Side-chain requirements of a minibinder against a viral KOW domain

The target, a KOW domain-containing protein from a viral metagenome, presents a chemically mixed site. Nonpolar and aromatic side chains on its strands lie beside exposed backbone groups and several basic residues, so a binder must cover greasy surface without leaving polar groups buried and unpaired. All structures here are computed, and every effect on binding is a prediction rather than a measurement.

Target sequence: MRPKKGDLVELVSRGRGHSKEGKVLVVAETGVHFIIETRYKDYIKRQFVGLSGIKRIISKVDSEVE

Starting design, a 90-residue minibinder: QSVEDFFSDPTFQELLRQFPEHREQARELRRRIERLKSKRVRRRVVRLAFRGLRKYKRLREKSLEEALDIFYNALGRVDDILDEAEAAEQ

The predicted pose of the binder on its target:
Amino acid sequence: MRPKKGDLVELVSRGRGHSKEGKVLVVAETGVHFIIETRYKDYIKRQFVGLSGIKRIISKVDSEVE
Amino acid sequence: QSVEDFFSDPTFQELLRQFPEHREQARELRRRIERLKSKRVRRRVVRLAFRGLRKYKRLREKSLEEALDIFYNALGRVDDILDEAEAAEQ
């Protein structure tokens, strides 16, 4: 369970907010801190997320078809 | 504790030097905080950011990975508060 650039992830809910989904844009070599692109109604935002703020990987960018 | 104090903090600056691909997002975060109309919300997000930075400073000696995780999630909470405030100010 280590998110990679391009993965779609579900974020852990933070209090009043709804669960968010986001695309991993930037992964540091540590594998524990990220910039995630999240979608809101009419726009897309980027945000800081640590690994424990990611609930699960919804879809991996590298779905291999052989 | 001001916006400038947070973004000029030597420990935070060192973190951005180690992970330069995150610098643009940090600059955008600063711009978002600086353009807020509400002084109350600005103070709230700056306090939250400093709380995260203090935890980072305290924890990085034991576990850099834990410290980074905690700090980035604190910044993520700042992002969430800014999203709500910006929507309300539009």

The binder approaches with helices 3 and 5 and with the loop residue Phe19. Helix 3 lies over target Val26, His33, Ile35 and Phe48, while helix 5 runs from target Val32 and Ser52 toward Arg14, Lys20 and Lys45. All mutations are in the binder, and each mutant is built on and compared with the current lead, initially the starting design.

Threonine in place of Leu68 and serine in place of Asp69, both in helix 5, give a large predicted loss. Leu68 rests on target Thr30, Val32 and His33, and Asp69 hydrogen-bonds to target Ser52 and the backbone of Leu51 and Ser52. The mutant has no reliable pose, and the effects of shortening these two side chains cannot be separated.

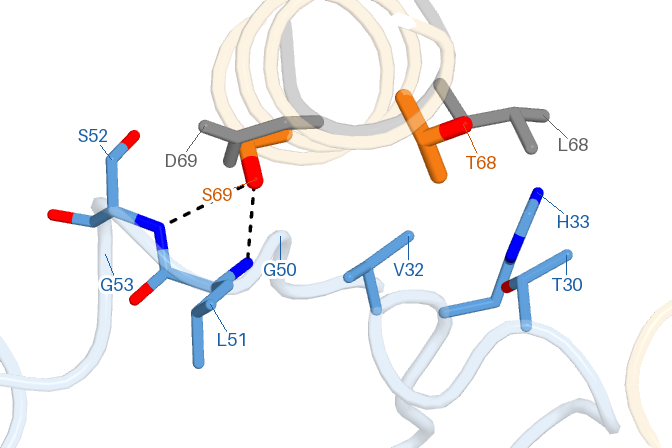
Positions 68 and 69 near target Val32, His33 and Ser52, with old side chains gray, new ones (threonine and serine) orange and target residues blue. Each close-up shows one of several predicted models, with close polar atoms joined by dashes; the description keeps to bonds found in a majority of the models.

With isoleucine in place of Asn73 in helix 5, predicted binding is much weaker. The asparagine amide hydrogen-bonds to target Ser52 and the Gly50 backbone. Isoleucine can form neither bond, which plausibly explains why no convincing complex emerges.

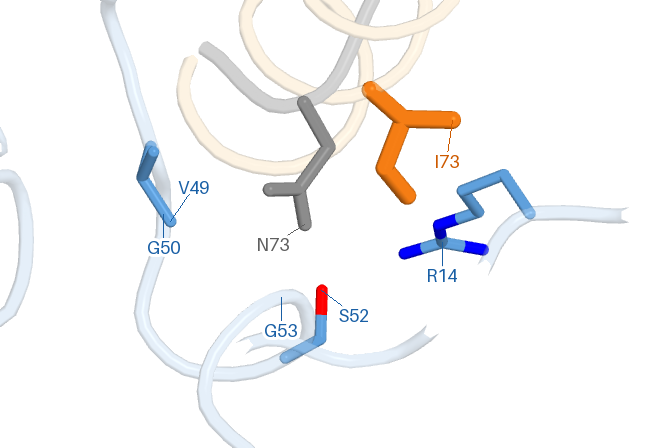
Isoleucine in place of Asn73, near target Gly50 and Ser52.

Threonine in place of Leu68, on its own, is predicted to be highly damaging. Threonine still touches target Val32 and His33 and adds a hydrogen bond to the latter, but no longer reaches Thr30. Binder Phe19, Leu29 and Tyr72 each lose a contact too. The new bond apparently cannot replace the nonpolar bulk of leucine.

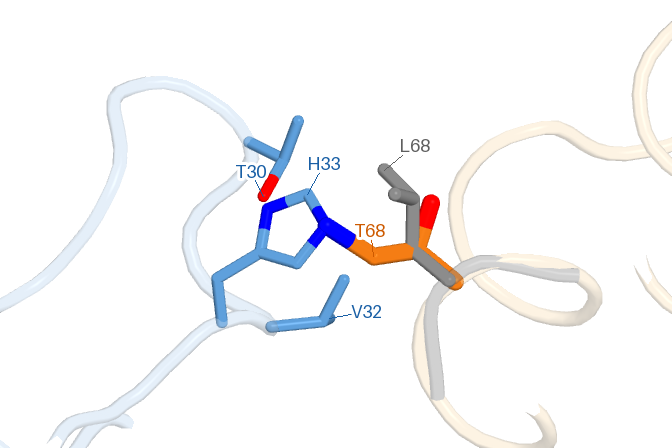
Threonine in place of Leu68, beside target Thr30, Val32 and His33.

A helix 5 mutant with aspartate in place of Tyr72, glutamine in place of Arg77 and isoleucine in place of Asp83 ranks far lower. No dependable pose is found. Tyr72 covers target His33, Phe34, Phe48 and Val49, where burying a carboxylate is probably costly. The mutant also gives up the Asp83 salt bridge to target Lys20, whereas Arg77 only grazes target Arg14.

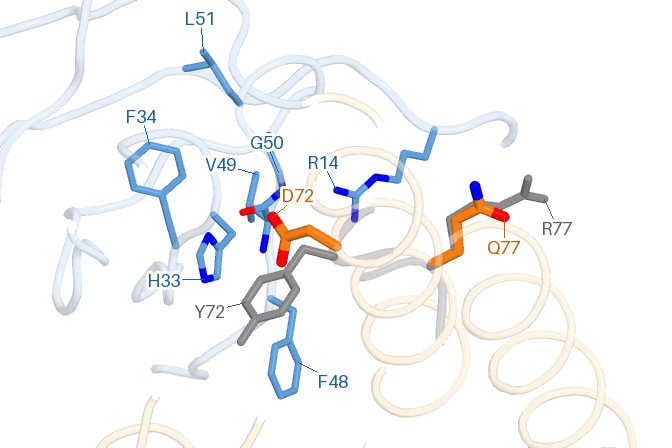
Aspartate in place of Tyr72 and glutamine in place of Arg77, overlaid on the earlier pose near target Arg14, His33 and Phe48.

Histidine in place of Phe19, glutamine in place of Gly76 and methionine in place of Asp83 are together predicted to weaken binding. In the loop, His19 keeps target Ala28 and hydrogen-bonds to His33 but loses Thr30. In helix 5, Gln76 bonds to target Arg14, and Met83 trades the Lys20 salt bridge for packing on target Tyr40 and Lys45. Binder Asp79 also loses its bond to the target Phe48 backbone. The new contacts seem not to repay these losses.

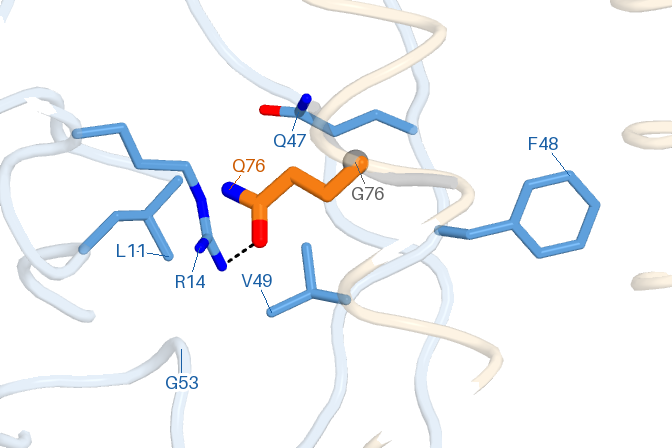
Glutamine in place of Gly76, near target Arg14 and Val49.

A large predicted loss follows from serine in place of Ala26 in helix 3 and isoleucine in place of Tyr72. Position 26 hardly meets target Phe48 in either form. Ile72 retains target His33, Phe48 and Val49 but exchanges Phe34 for Gly50, and binder Leu29 and Leu68 each lose a contact. A branched side chain may fit here less well than a flat ring, although the serine could contribute.

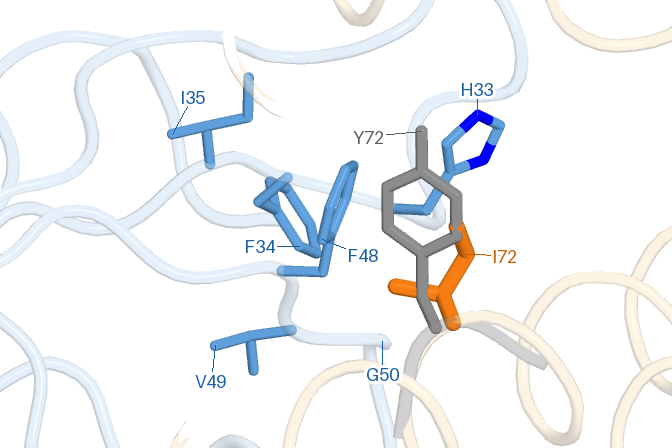
Isoleucine in place of Tyr72, among target His33, Phe34 and Phe48.

Predicted binding is also much weaker with tyrosine in place of Gln25 in helix 3, leucine in place of Tyr72 and aspartate in place of Glu84 in helix 5. The pose is too uncertain to interpret. Glu84 has no stable contact here, so the likelier causes are the missing ring at 72 or a bulky one where Gln25 fits against target Ile35, Arg46 and Phe48.

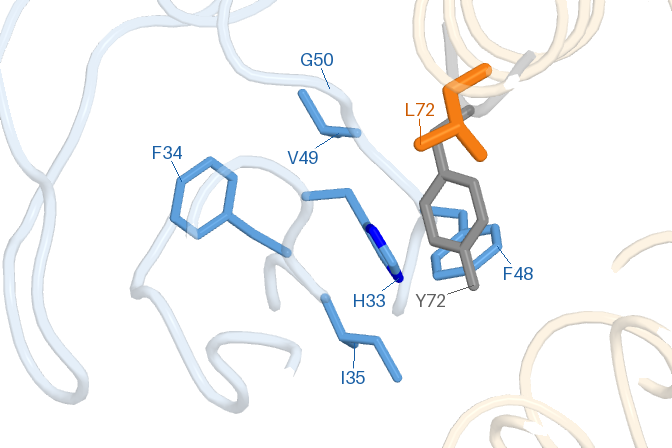
Leucine in place of Tyr72, near target His33 and Phe48.

Aspartate in place of Glu21 in helix 3, with glutamate in place of Arg77, is predicted to be advantageous. Asp21 touches target Val26 as before. Glu77 settles against target Arg14, which the arginine scarcely reached, and binder Asp80 switches a salt bridge from target Lys20 to Lys45. Reversing a positive charge beside a basic patch is a reasonable explanation, though neither mutation is tested alone. This mutant becomes the current lead.

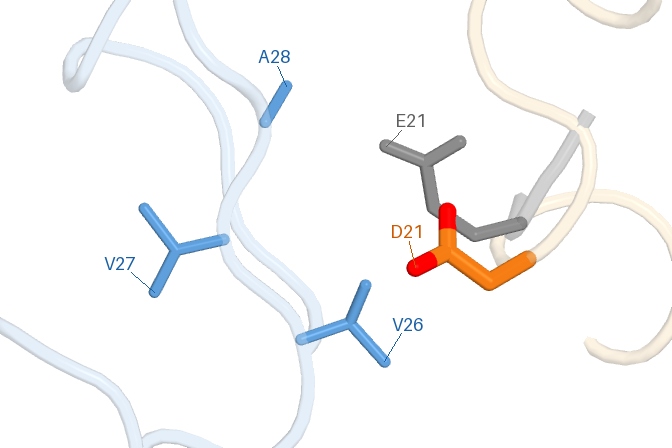
Aspartate in place of Glu21, near target Val26.

Glutamine in place of Asp79 in helix 5 is predicted to be tolerated, with essentially no change in rank. Aspartate bonds to the backbone of target Phe48, while the longer amide, both donor and acceptor, bonds to that of Arg46 as well. However, binder Gln25 loses its own bond to Arg46, and Asp80 and Asp83 lose contacts with target Lys45. These changes appear to cancel, and the lead stays as it is.

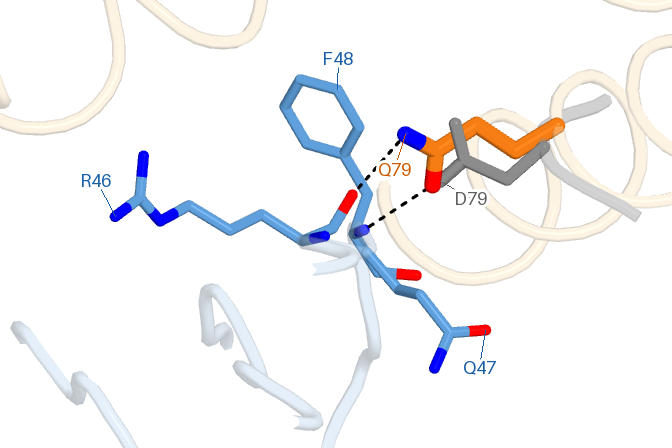
Glutamine in place of Asp79, alongside target Arg46, Gln47 and Phe48.

The mutant with valine in place of Phe19, serine in place of Asp69 and glutamine in place of Glu84 ranks lower. Of the three target residues under Phe19, valine reaches only Ala28. Ser69 preserves the hydrogen bonds to target Leu51 and Ser52 but packs less, and Gln84 forfeits the salt bridge that Glu84 makes to target Arg16 in this lead. Any of these could matter.

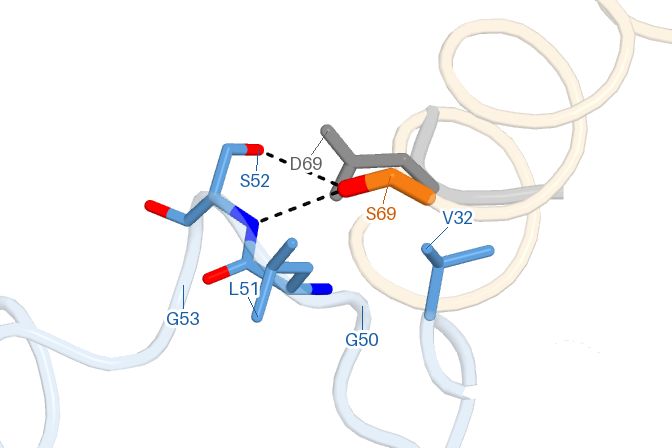
Serine in place of Asp69, near target Gly50, Leu51 and Ser52.

Methionine in place of Gln25, glutamate in place of Asp80 in helix 5 and aspartate in place of Glu84 are predicted to weaken binding greatly. Met25 gives up the backbone bond to target Arg46 but adds packing on Gln47. Glu80 pairs with target Arg14 but no longer Lys45, and Asp84 keeps the Arg16 salt bridge. Binder His22, Leu29 and Leu68 each shed a contact, but these modest changes do not fully explain so large a drop.

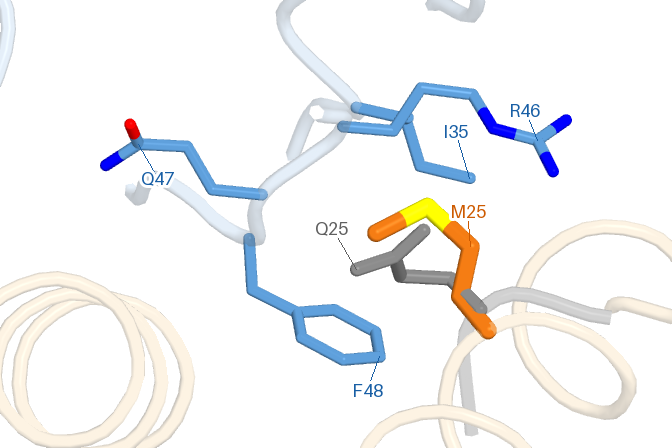
Methionine in place of Gln25, against target Ile35, Arg46, Gln47 and Phe48.

Isoleucine in place of Leu75 and leucine in place of Gly76, neighbors in helix 5, produce a predicted loss. Ile75 fails to hold the leucine's contact with target Phe48, and Leu76 merely brushes target Leu11, Val12, Gln47 and Gly53. The binder shifts, drawing Phe19 off target His33 and Asp21 and His22 off Val26, perhaps because position 76 has little room.

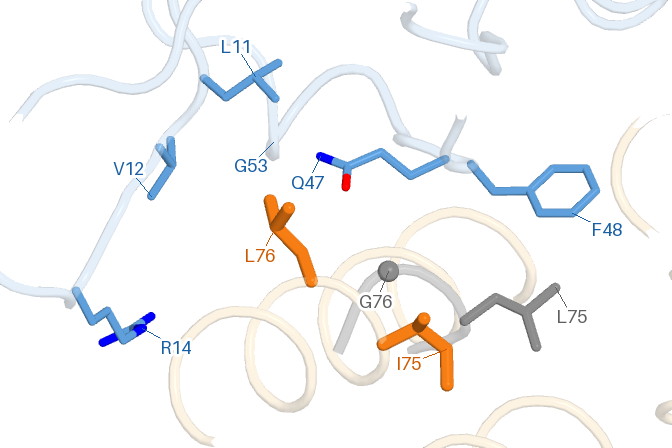
Isoleucine in place of Leu75 and leucine in place of Gly76, near target Gln47 and Phe48.

Alanine in place of Asn73 with tyrosine in place of Gly76 is predicted to be severely damaging. No credible pose remains. Like isoleucine, alanine cannot supply the hydrogen bonds to target Gly50 and Ser52, and a large ring replacing glycine may add crowding.

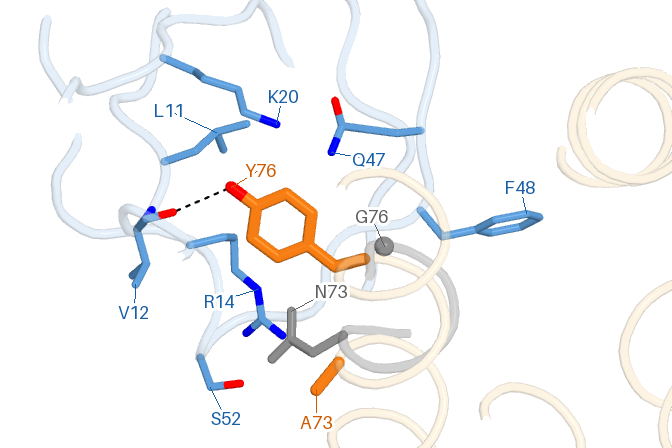
Alanine in place of Asn73 and tyrosine in place of Gly76, near target Arg14, Phe48 and Ser52.

Leucine in place of Gln25, as a single mutation, brings a large predicted gain. Leucine drops the backbone bond to target Arg46 and lies against Ile35, Arg46, Gln47 and Phe48. Binder His22 gains target Phe48 and Asp79 pairs with Lys45, though contacts with target Val26 and Phe34 lapse. Covering this greasy patch seems worth more than the hydrogen bond. Methionine touched the same residues, so its poor showing may reflect its flexibility or its companion mutations. The leucine mutant is now the current lead.

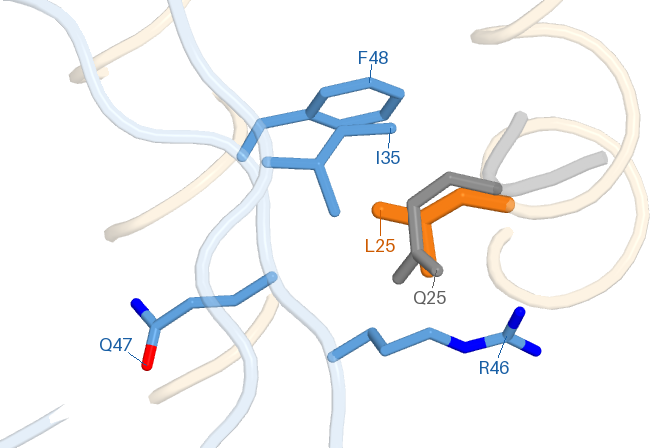
Leucine in place of Gln25, against target Ile35, Arg46, Gln47 and Phe48.

With phenylalanine in place of His22 in helix 3, tryptophan in place of Tyr72 and glutamine in place of Asp79, predicted binding is stronger. Phe22 keeps target His33, Ile35 and Phe48 and extends to Val26, Ala28 and Phe34. Trp72 covers His33 and Phe48, as tyrosine does in the lead. Gln79 trades the Lys45 salt bridge for bonds to the target Arg46 and Phe48 backbone, which Leu25 cannot compete for. Broader nonpolar coverage probably helps, but the individual shares are unresolved. All three mutations pass into the current lead.

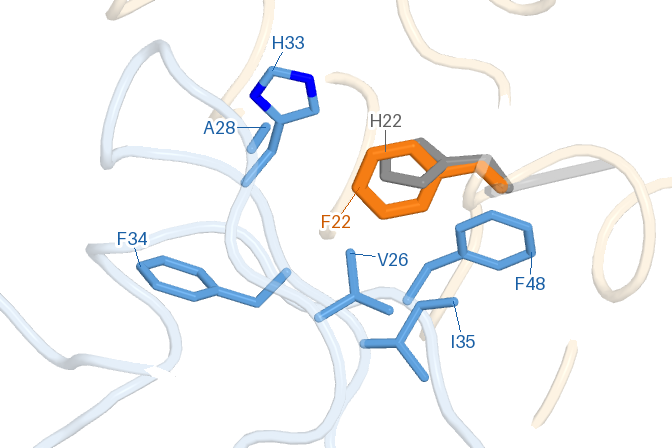
Phenylalanine in place of His22, among target Val26, Ala28, His33, Phe34, Ile35 and Phe48.

Proline in place of Phe22, valine in place of Leu25 and arginine in place of Trp72 rank far lower as a set. The mutant cannot be placed with confidence. All three sites normally bear on target Phe48; proline may distort the helix, valine has less reach, and arginine brings charge to a largely nonpolar surface.

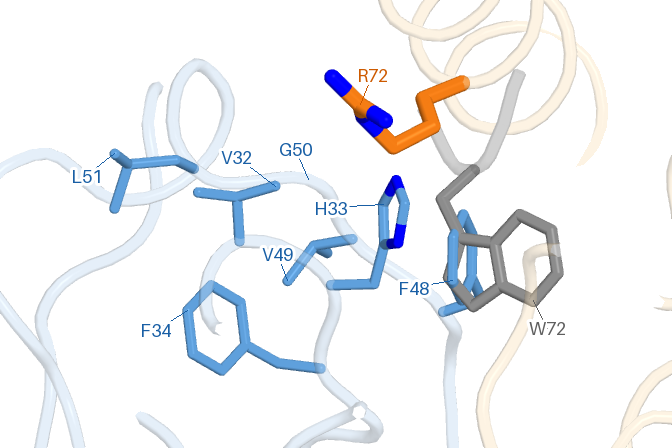
Arginine in place of Trp72, near target His33 and Phe48.

Isoleucine in place of Phe19 and phenylalanine in place of Ala26 result in much weaker predicted binding. Ile19 leaves target Ala28 and Thr30 and only skims His33. Phe26 reaches target Phe48 and binder Trp72 gains a bond to the Phe34 backbone, but Leu25 loses target Gln47 and Leu68 loses Val32. Lost loop coverage and crowding within helix 3 are both plausible causes.

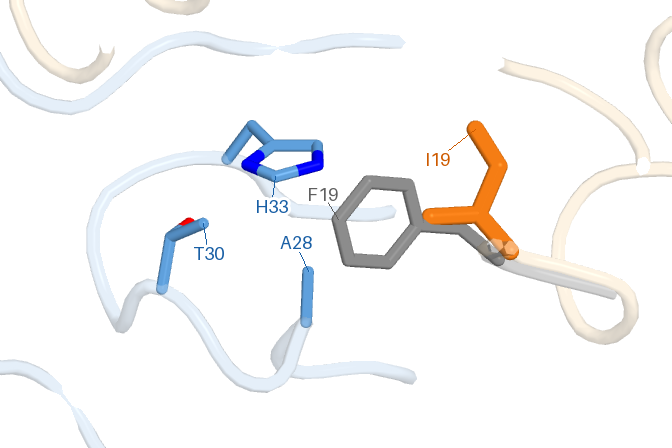
Isoleucine in place of Phe19, near target Ala28, Thr30 and His33.

The best design overall carries Asp21, Phe22, Leu25, Trp72, Glu77 and Gln79. It has a confidently modelled interface and ranks far higher than the starting design.

Final sequence: QSVEDFFSDPTFQELLRQFPDFRELARELRRRIERLKSKRVRRRVVRLAFRGLRKYKRLREKSLEEALDIFWNALGEVQDILDEAEAAEQ

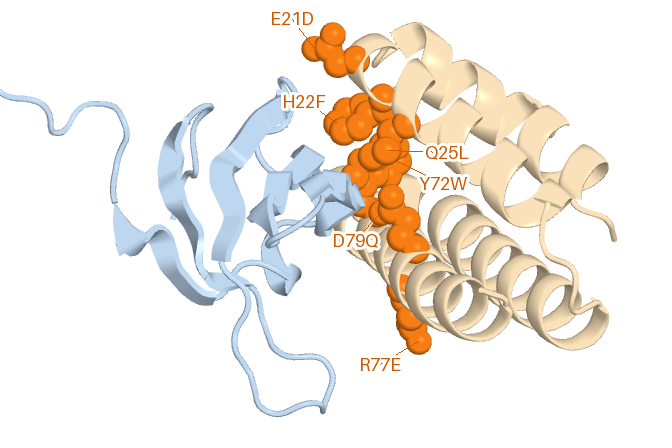
The final complex, with the target pale blue, the binder pale orange and side chains that differ from the start as orange spheres.

The predictions favor a nonpolar cover over target His33, Ile35 and Phe48, made of leucine at binder positions 25, 68 and 75 and aromatic rings at 19, 22 and 72. Around it they favor Asn73 and Asp69 bonding to the target segment from Gly50 to Ser52, and they accept Gln79 along the Arg46 to Phe48 backbone. Acidic residues at 77, 80 and 83 suit target Arg14, Lys20 and Lys45. The evidence is most direct for Leu25, Leu68 and Asn73, where single mutations have large predicted effects.

The predictions argue against a small polar residue at 68 and against removing the amide at 73. Less certainly, because these changes come only in combination, they disfavor replacing Phe19, placing aliphatic or charged side chains at 72, and adding bulk at Ala26 or Gly76.